User: How does a binder cover exposed aromatic rings while also satisfying the charged groups and loop backbone beside them? That is the problem at this site on a putative pre-16S rRNA nuclease from Eubacteriales.

Target sequence: MRVLGIDYGDRRIGVSVSDAFGWTASSLGFIDVKKYKNEVFDIIGQYIKEYQTETIVVGYPLNMNGTKGPRAEITDLFITQLTEKFPDIKTVKWDERLTTVAAGRIMRDLNISSRRKGVKDEIAAVLILQSYLDSIIIKEEKNNGE

Starting minibinder, 87 residues: MRERLEKIYRKLKKERKKNNALRGAYLFAKALLELGIEPPDEALLDAMEELLDSGGKDLEAEDALAEAFEKYDKKVRREIRRFVRRQ

Computed backbone of the complex, before any changes:
Amino acid sequence: MRVLGIDYGDRRIGVSVSDAFGWTASSLGFIDVKKYKNEVFDIIGQYIKEYQTETIVVGYPLNMNGTKGPRAEITDLFITQLTEKFPDIKTVKWDERLTTVAAGRIMRDLNISSRRKGVKDEIAAVLILQSYLDSIIIKEEKNNGE
Amino acid sequence: MRERLEKIYRKLKKERKKNNALRGAYLFAKALLELGIEPPDEALLDAMEELLDSGGKDLEAEDALAEAFEKYDKKVRREIRRFVRRQ
Repeated sequence: MRVLGIDYGDRRIGVSVSDAFGWTASSLGFIDVKKYKNEVFDIIGQYIKEYQTETIVVGYPLNMNGTKGPRAEITDLFITQLTEKFPDIKTVKWDERLTTVAAGRIMRDLNISSRRKGVKDEIAAVLILQSYLDSIIIKEEKNNGE
Repeated sequence: MRERLEKIYRKLKKERKKNNALRGAYLFAKALLELGIEPPDEALLDAMEELLDSGGKDLEAEDALAEAFEKYDKKVRREIRRFVRRQ
């Protein structure tokens, strides 16, 4: 079983997947929303089937002060649609306030042009999922350390 | 089983950058060797070889490897996870 990570956006959706251990995340690329408007959930469904996914982690774009903004509201709509299409899938909202900034910094440090479409979205999806995976391991160790 | 694990580790080390499954298997083998932990049985080694043979594309082999990891006791699993996170 493998976990999917999603960086949702109006133009591009970054997608990532965990290994079978839940140790590390890697990129599955991005979905161009304008190009695949009516096929977005079919593409996600293909990933769910291929990786036998039971959990999808979706980046949740709160304002830096922790309040909900228009991007969070759009993400909530996406999550509602995801739940309707895949009712057996657990959906997890994951705070992305620091991961999007980190993705941009990684691109600059590696001299990756911001004009390369989808790369920032892919990096963000990996960082979102990796942060979630790290948190699960810490939580499980705490519960098992009784 | 240690000698077989060492041979598998050397192959995994060469292949580890090809994909996430091979990287995970590499880190697992590295942890077992460096921590002095024995494989729980031959099924772990079989799964690593199947994963290598498929170039990391055999998802069932990776699942079998994850199942082998779950055969370790909680304390051993924690040690392996901690080692892997430091890499």

Reply: Every structure and effect described here comes from computational prediction rather than measurement. At the start, binder F28, L65, A66, F69, I80 and V84 surround the target's loop aromatics, F21 and W23. Binder E62 and D63 form salt bridges with target R2, while binder N20 hydrogen-bonds to target T24. Each mutant is built on the best design so far, the incumbent, and compared with it.

User: What does E62N do?

Reply: It ranks far lower. From helix 4, E62 reaches both target R2 and the backbone of target A20. Asparagine is shorter and neutral, and may fail to span those partners, but the mutant has no reliable pose to inspect.

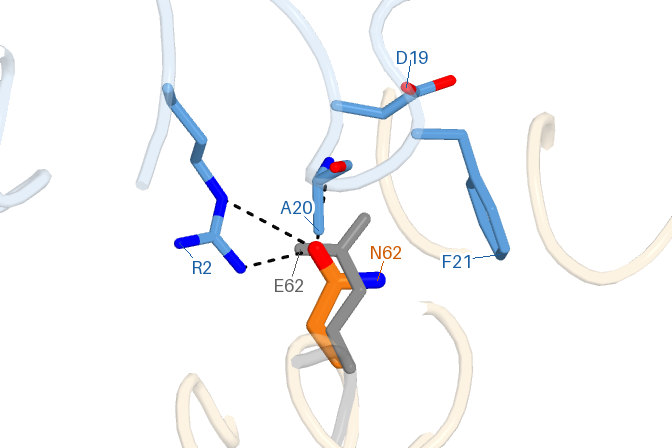
E62N beside target R2, D19, A20 and F21, with the old side chain gray, the new one orange and the target blue. These views use one predicted model apiece and draw its polar contacts as dashes; a bond that most other predictions lack is treated as absent in the text.

User: And G24S with E62L?

Reply: This is expected to be a much weaker binder, again without a dependable placement. Leucine cannot make glutamate's polar bonds, and serine adds bulk where helix 2 grazes target F21 and W23. Either could be responsible.

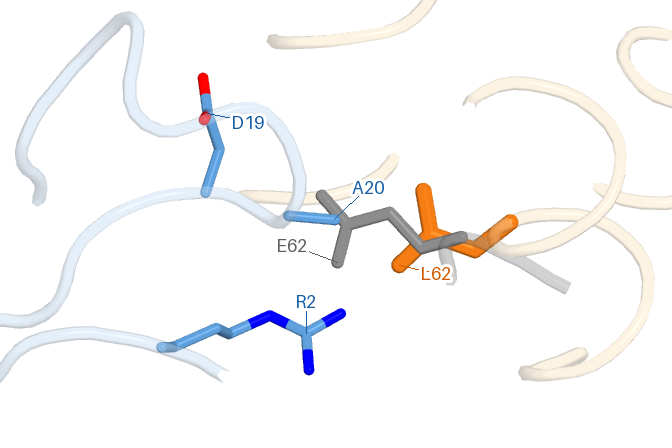
E62L near target R2, D19 and A20.

User: What about L59P?

Reply: It is predicted to impair binding severely. L59, in helix 4, rests against target R2 and hydrogen-bonds to it through the backbone. Proline constrains the backbone and may distort this arrangement, though the modelled complex is too uncertain to tell.

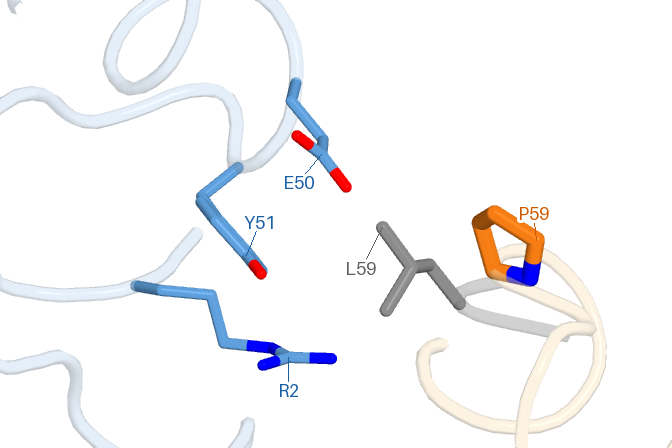
L59P with target R2, E50 and Y51.

User: How do F69Y and V84M fare?

Reply: The pair ranks lower. Y69 in helix 4 still meets target F21 and W23, and M84 in helix 5 still meets W23. However, binder N20 loses its hydrogen bonds to target T24, and E62 its bond to target A20. The larger side chains may shift how the binder sits.

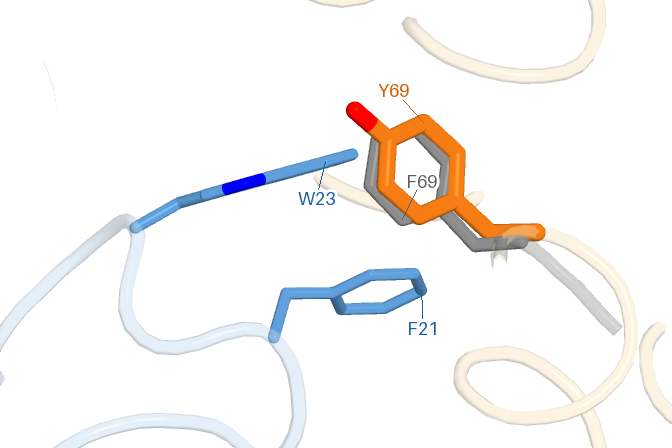
F69Y beside target F21 and W23.

User: What happens with binder E50R and D73P?

Reply: They are predicted to improve binding, and this mutant becomes the incumbent. Neither position, in helix 3 and a loop respectively, touches the target consistently before or after, and binder K74 loses contact with target N144. Proline might stiffen the loop, but the contacts do not explain the gain.

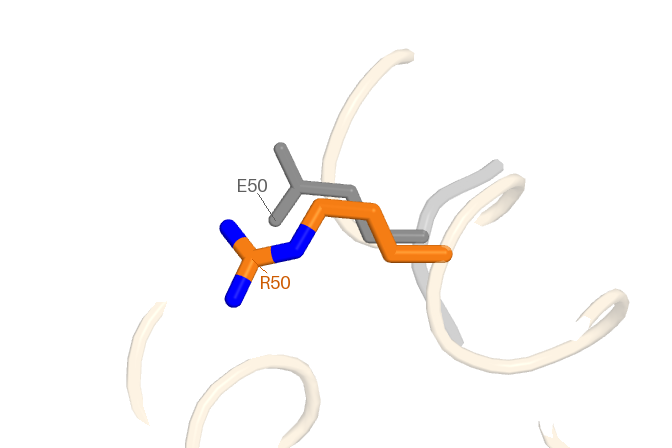
Binder E50R, with no target residue near enough to draw.

User: And A21M with E60A?

Reply: The rank is about the same, so neither is kept. Position 21 in helix 2 and position 60 in helix 4 make no lasting target contact in either design.

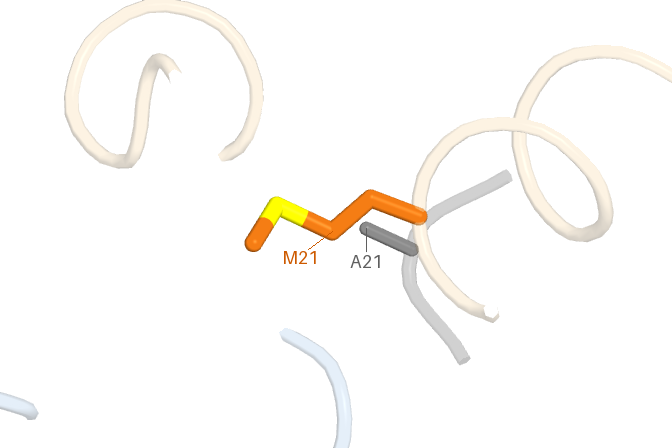
A21M, with no target residue within drawing range.

User: What does F69D do?

Reply: It is predicted to weaken binding. Phenylalanine lies against target F21 and W23, whereas aspartate holds no steady contact. A small, charged group probably makes a poor cover for these nonpolar rings.

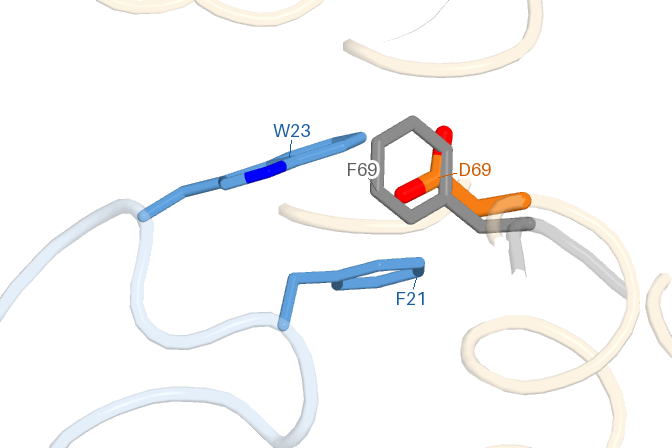
F69D with target F21 and W23.

User: How about N20Y with L65H?

Reply: This mutant ranks lower. In helix 2, N20 hydrogen-bonds to the backbone of target T24 and touches S26; tyrosine instead lies against target R2, V17, S18, D19 and Y51. The more polar H65 still meets target F21, but binder L59 loses its backbone bond to target R2. Touching more residues may not repay the lost hydrogen bonds, though either edit could carry the cost.

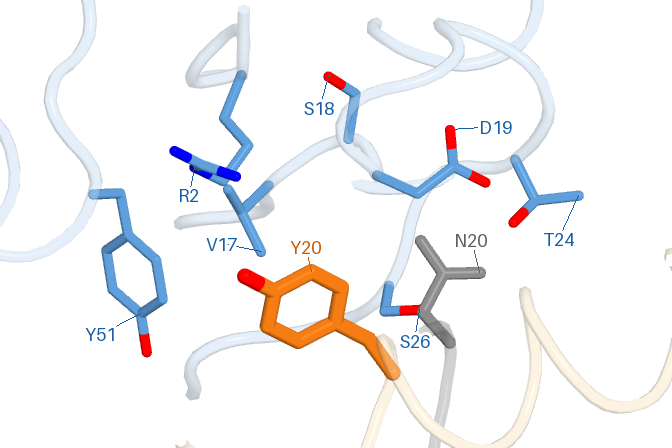
N20Y among target R2, V17, D19, T24, S26 and Y51.

User: What about Y9E with A21M?

Reply: This is expected to be a much stronger binder, and both edits enter the incumbent. Methionine's long, nonpolar side chain now reaches V17 on a target strand, while position 9 in helix 1 stays out of contact. Binder N20 trades packing for a backbone hydrogen bond to target S26, R23 meets target T24, and K74 regains target N144, although F69 leaves target F21. A21M brings no gain alongside E60A, so the benefit cannot be assigned to methionine alone.

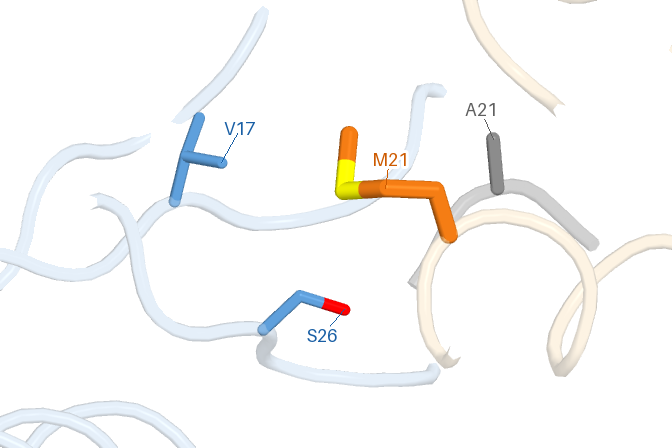
A21M near target V17 and S26, with the old binder laid onto the new pose.

User: And D63E with I80H?

Reply: They rank far lower, leaving no trustworthy pose. D63 in helix 4 pairs with target R2, and I80 in helix 5 covers target W23. A longer acid could misalign the salt bridge, or a polar ring could spoil the packing.

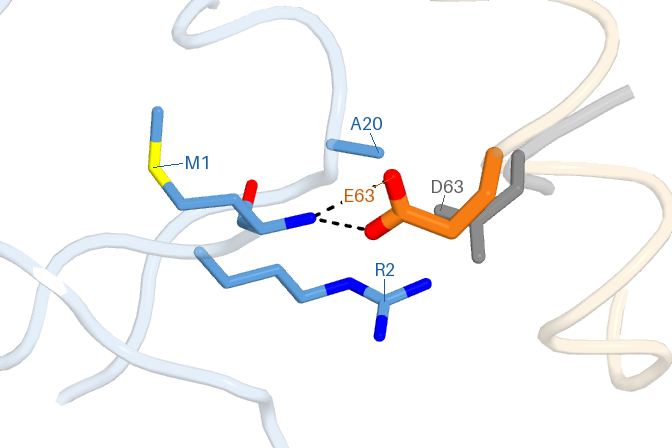
D63E beside target M1, R2 and A20.

User: What do E62S and F69V do?

Reply: Together they are predicted to weaken binding greatly. Serine hydrogen-bonds to target R2 but gives up the salt bridge and the contacts with target D19 and A20. Valine touches both target aromatics. Binder L59 moves from target R2 to Q52, and R23 leaves target T24, while M21 gains target Y51 and R81 target W23. The loosened hold around R2 is a plausible cause.

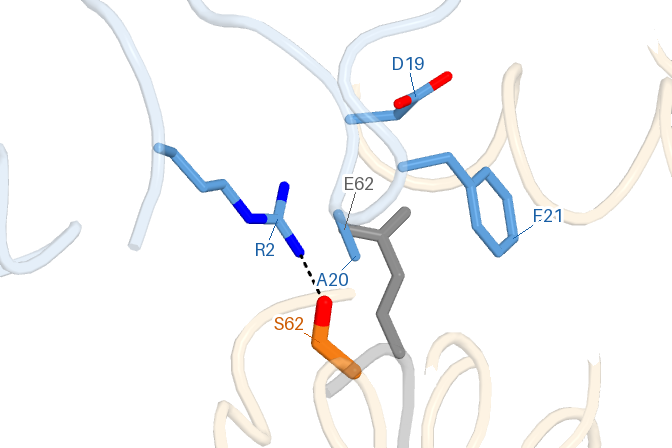
E62S with target R2, D19, A20 and F21.

User: How does L51F fare?

Reply: It ranks higher and joins the incumbent. Neither side chain at this helix 3 position steadily touches the target, but binder F69 recovers its contact with target F21. The larger ring may act indirectly, by adjusting packing within the binder.

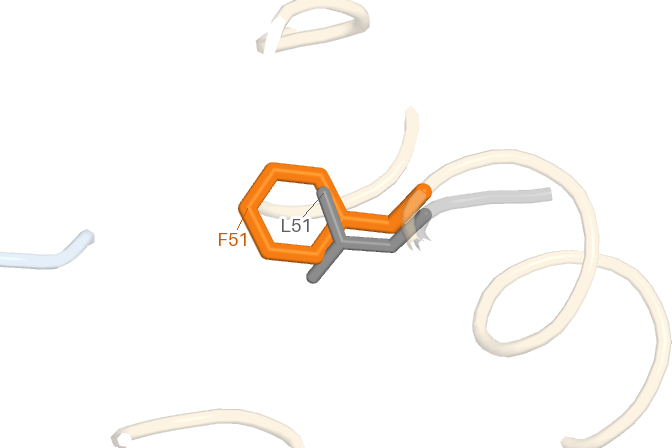
L51F, with no target residue close enough to show.

User: What about N20P with G24S?

Reply: The pair is predicted to impair binding. Proline, which has no backbone NH, only brushes target S26, and N20's backbone hydrogen bond there disappears. Serine presses against target D19 and F21, which glycine merely skims, and binder R23 loses target T24. Either edit might displace helix 2.

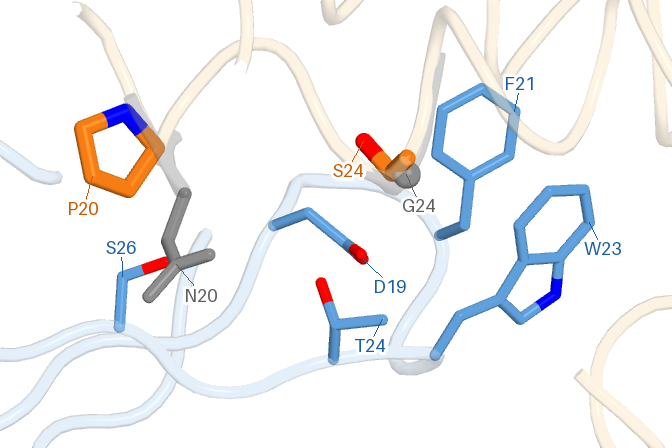
G24S and N20P near target D19, F21, W23, T24 and S26.

User: And R16Y with G24S?

Reply: This also ranks lower. Position 16 in helix 1 stays off the interface. S24 touches target D19 and F21 and even hydrogen-bonds to D19, yet binder R23 again loses target T24. The repeated loss suggests that glycine lets the helix approach closely, although G24S is never tested alone.

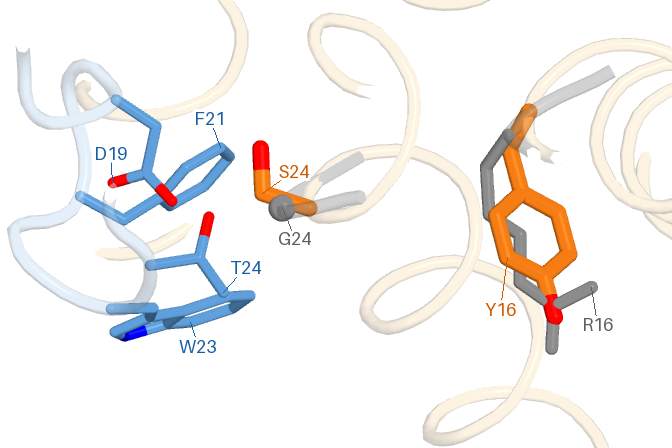
G24S and R16Y, shown with target D19, F21, W23 and T24.

User: What happens with F28I and R81L?

Reply: A much weaker binder is expected. I28 in helix 2 still touches target F21 and W23. In helix 5, R81's salt bridge to target E140 gives way to leucine contacts with target W23 and I137. Meanwhile binder F69 loses F21 and I80 loses W23. Both the missing charge pair and the disturbed aromatic packing could contribute.

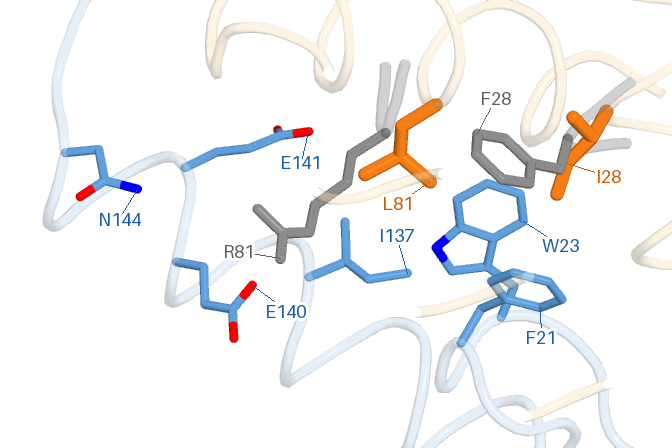
R81L and F28I with target F21, W23, I137 and E140.

User: What does E62Q do?

Reply: Predicted binding is essentially unchanged, and the incumbent keeps glutamate. Glutamine replaces the salt bridge to target R2 with a hydrogen bond, preserving the contacts with target D19 and A20, including the backbone bond. Binder M21 also gains target S26. A polar group with the same reach seems sufficient, even without charge.

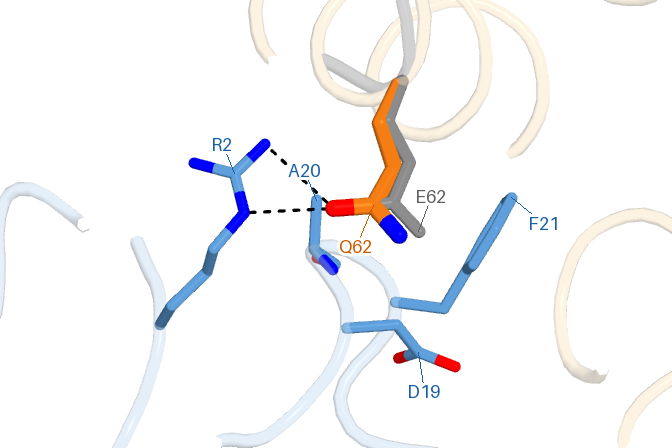
E62Q beside target R2, D19, A20 and F21.

User: And K14R?

Reply: It ranks about level and is not carried forward. The edit preserves a positive charge on helix 1, where neither residue has a steady target partner.

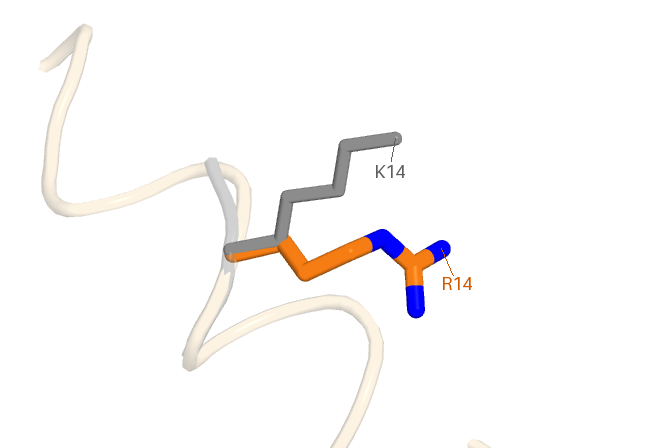
K14R, with no target residue near enough to appear.

User: How about E62D?

Reply: It is predicted to weaken binding sharply. Aspartate keeps the salt bridge to target R2 and the backbone bond to target A20, but no longer touches target D19. Binder L59 loses its backbone bond to R2, while M21 gains target S26. Set beside E62Q, this suggests that length matters more than charge: a shorter side chain may reach its partners only at a neighbor's expense.

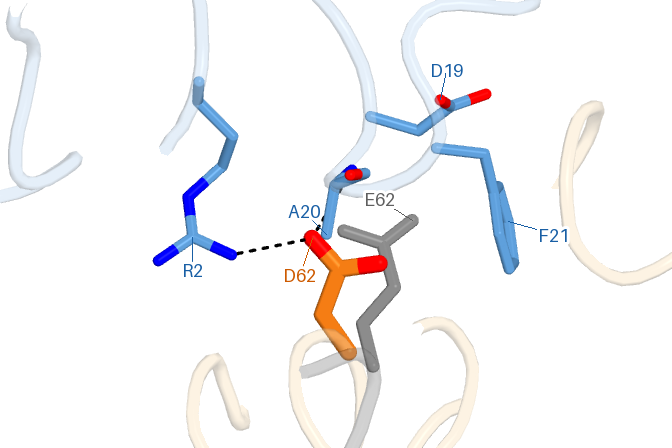
E62D near target R2, D19, A20 and F21.

User: What do F69Y and K74E do?

Reply: They leave the rank about the same, so the incumbent stands. Tyrosine retains contact with target F21 and W23. In helix 5, E74 hydrogen-bonds to target N144, where the incumbent's lysine has no consistent partner. Tyrosine may be tolerated here, or the edits may offset each other.

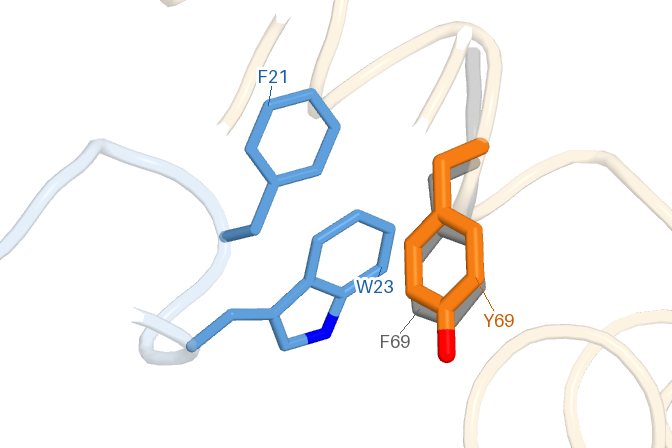
F69Y against target F21 and W23.

User: Which design is best overall?

Reply: The one carrying Y9E, A21M, E50R, L51F and D73P. It ranks far higher than the start, and its interface is confidently predicted. Of the changed residues, only M21 steadily touches the target.

Its sequence: MRERLEKIERKLKKERKKNNMLRGAYLFAKALLELGIEPPDEALLDAMERFLDSGGKDLEAEDALAEAFEKYPKKVRREIRRFVRRQ

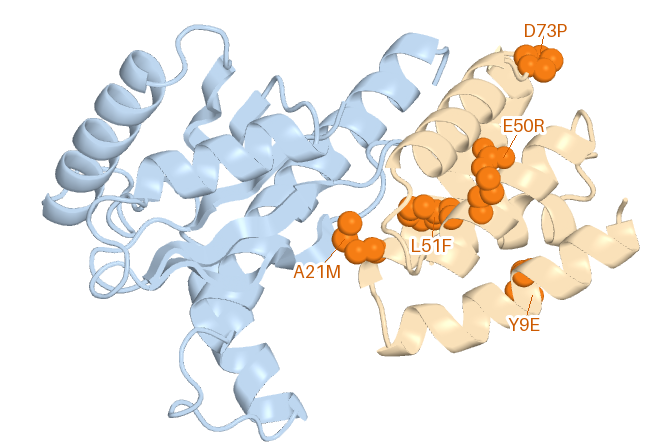
The whole final complex, target pale blue and binder pale orange, with side chains that differ from the start as orange spheres.

User: What does this target want from a binder?

Reply: The predictions favor a nonpolar cradle for target F21 and W23, built from binder F28, L65, A66, F69, I80 and V84. Beside it, they favor holding target R2 with binder D63, the backbone of L59, and a polar side chain of glutamate's or glutamine's length at 62 that also reaches the backbone of target A20.

Along helix 2, the favored design has N20 bonding through its backbone to target S26, M21 against target V17, R23 against target T24, and glycine at 24. On helix 5, R81 and R85 pair with target E140 and E141, and R78 bonds to the backbone of target G145, though none is tested alone. Positions outside the interface can also help, as L51F suggests.

The predictions disfavor shortening residue 62, proline at 59 and aspartate at 69. Paired edits add more tentative warnings against serine at 24, tyrosine or proline at 20, histidine in the cradle, and replacing F28 and R81 with aliphatic residues.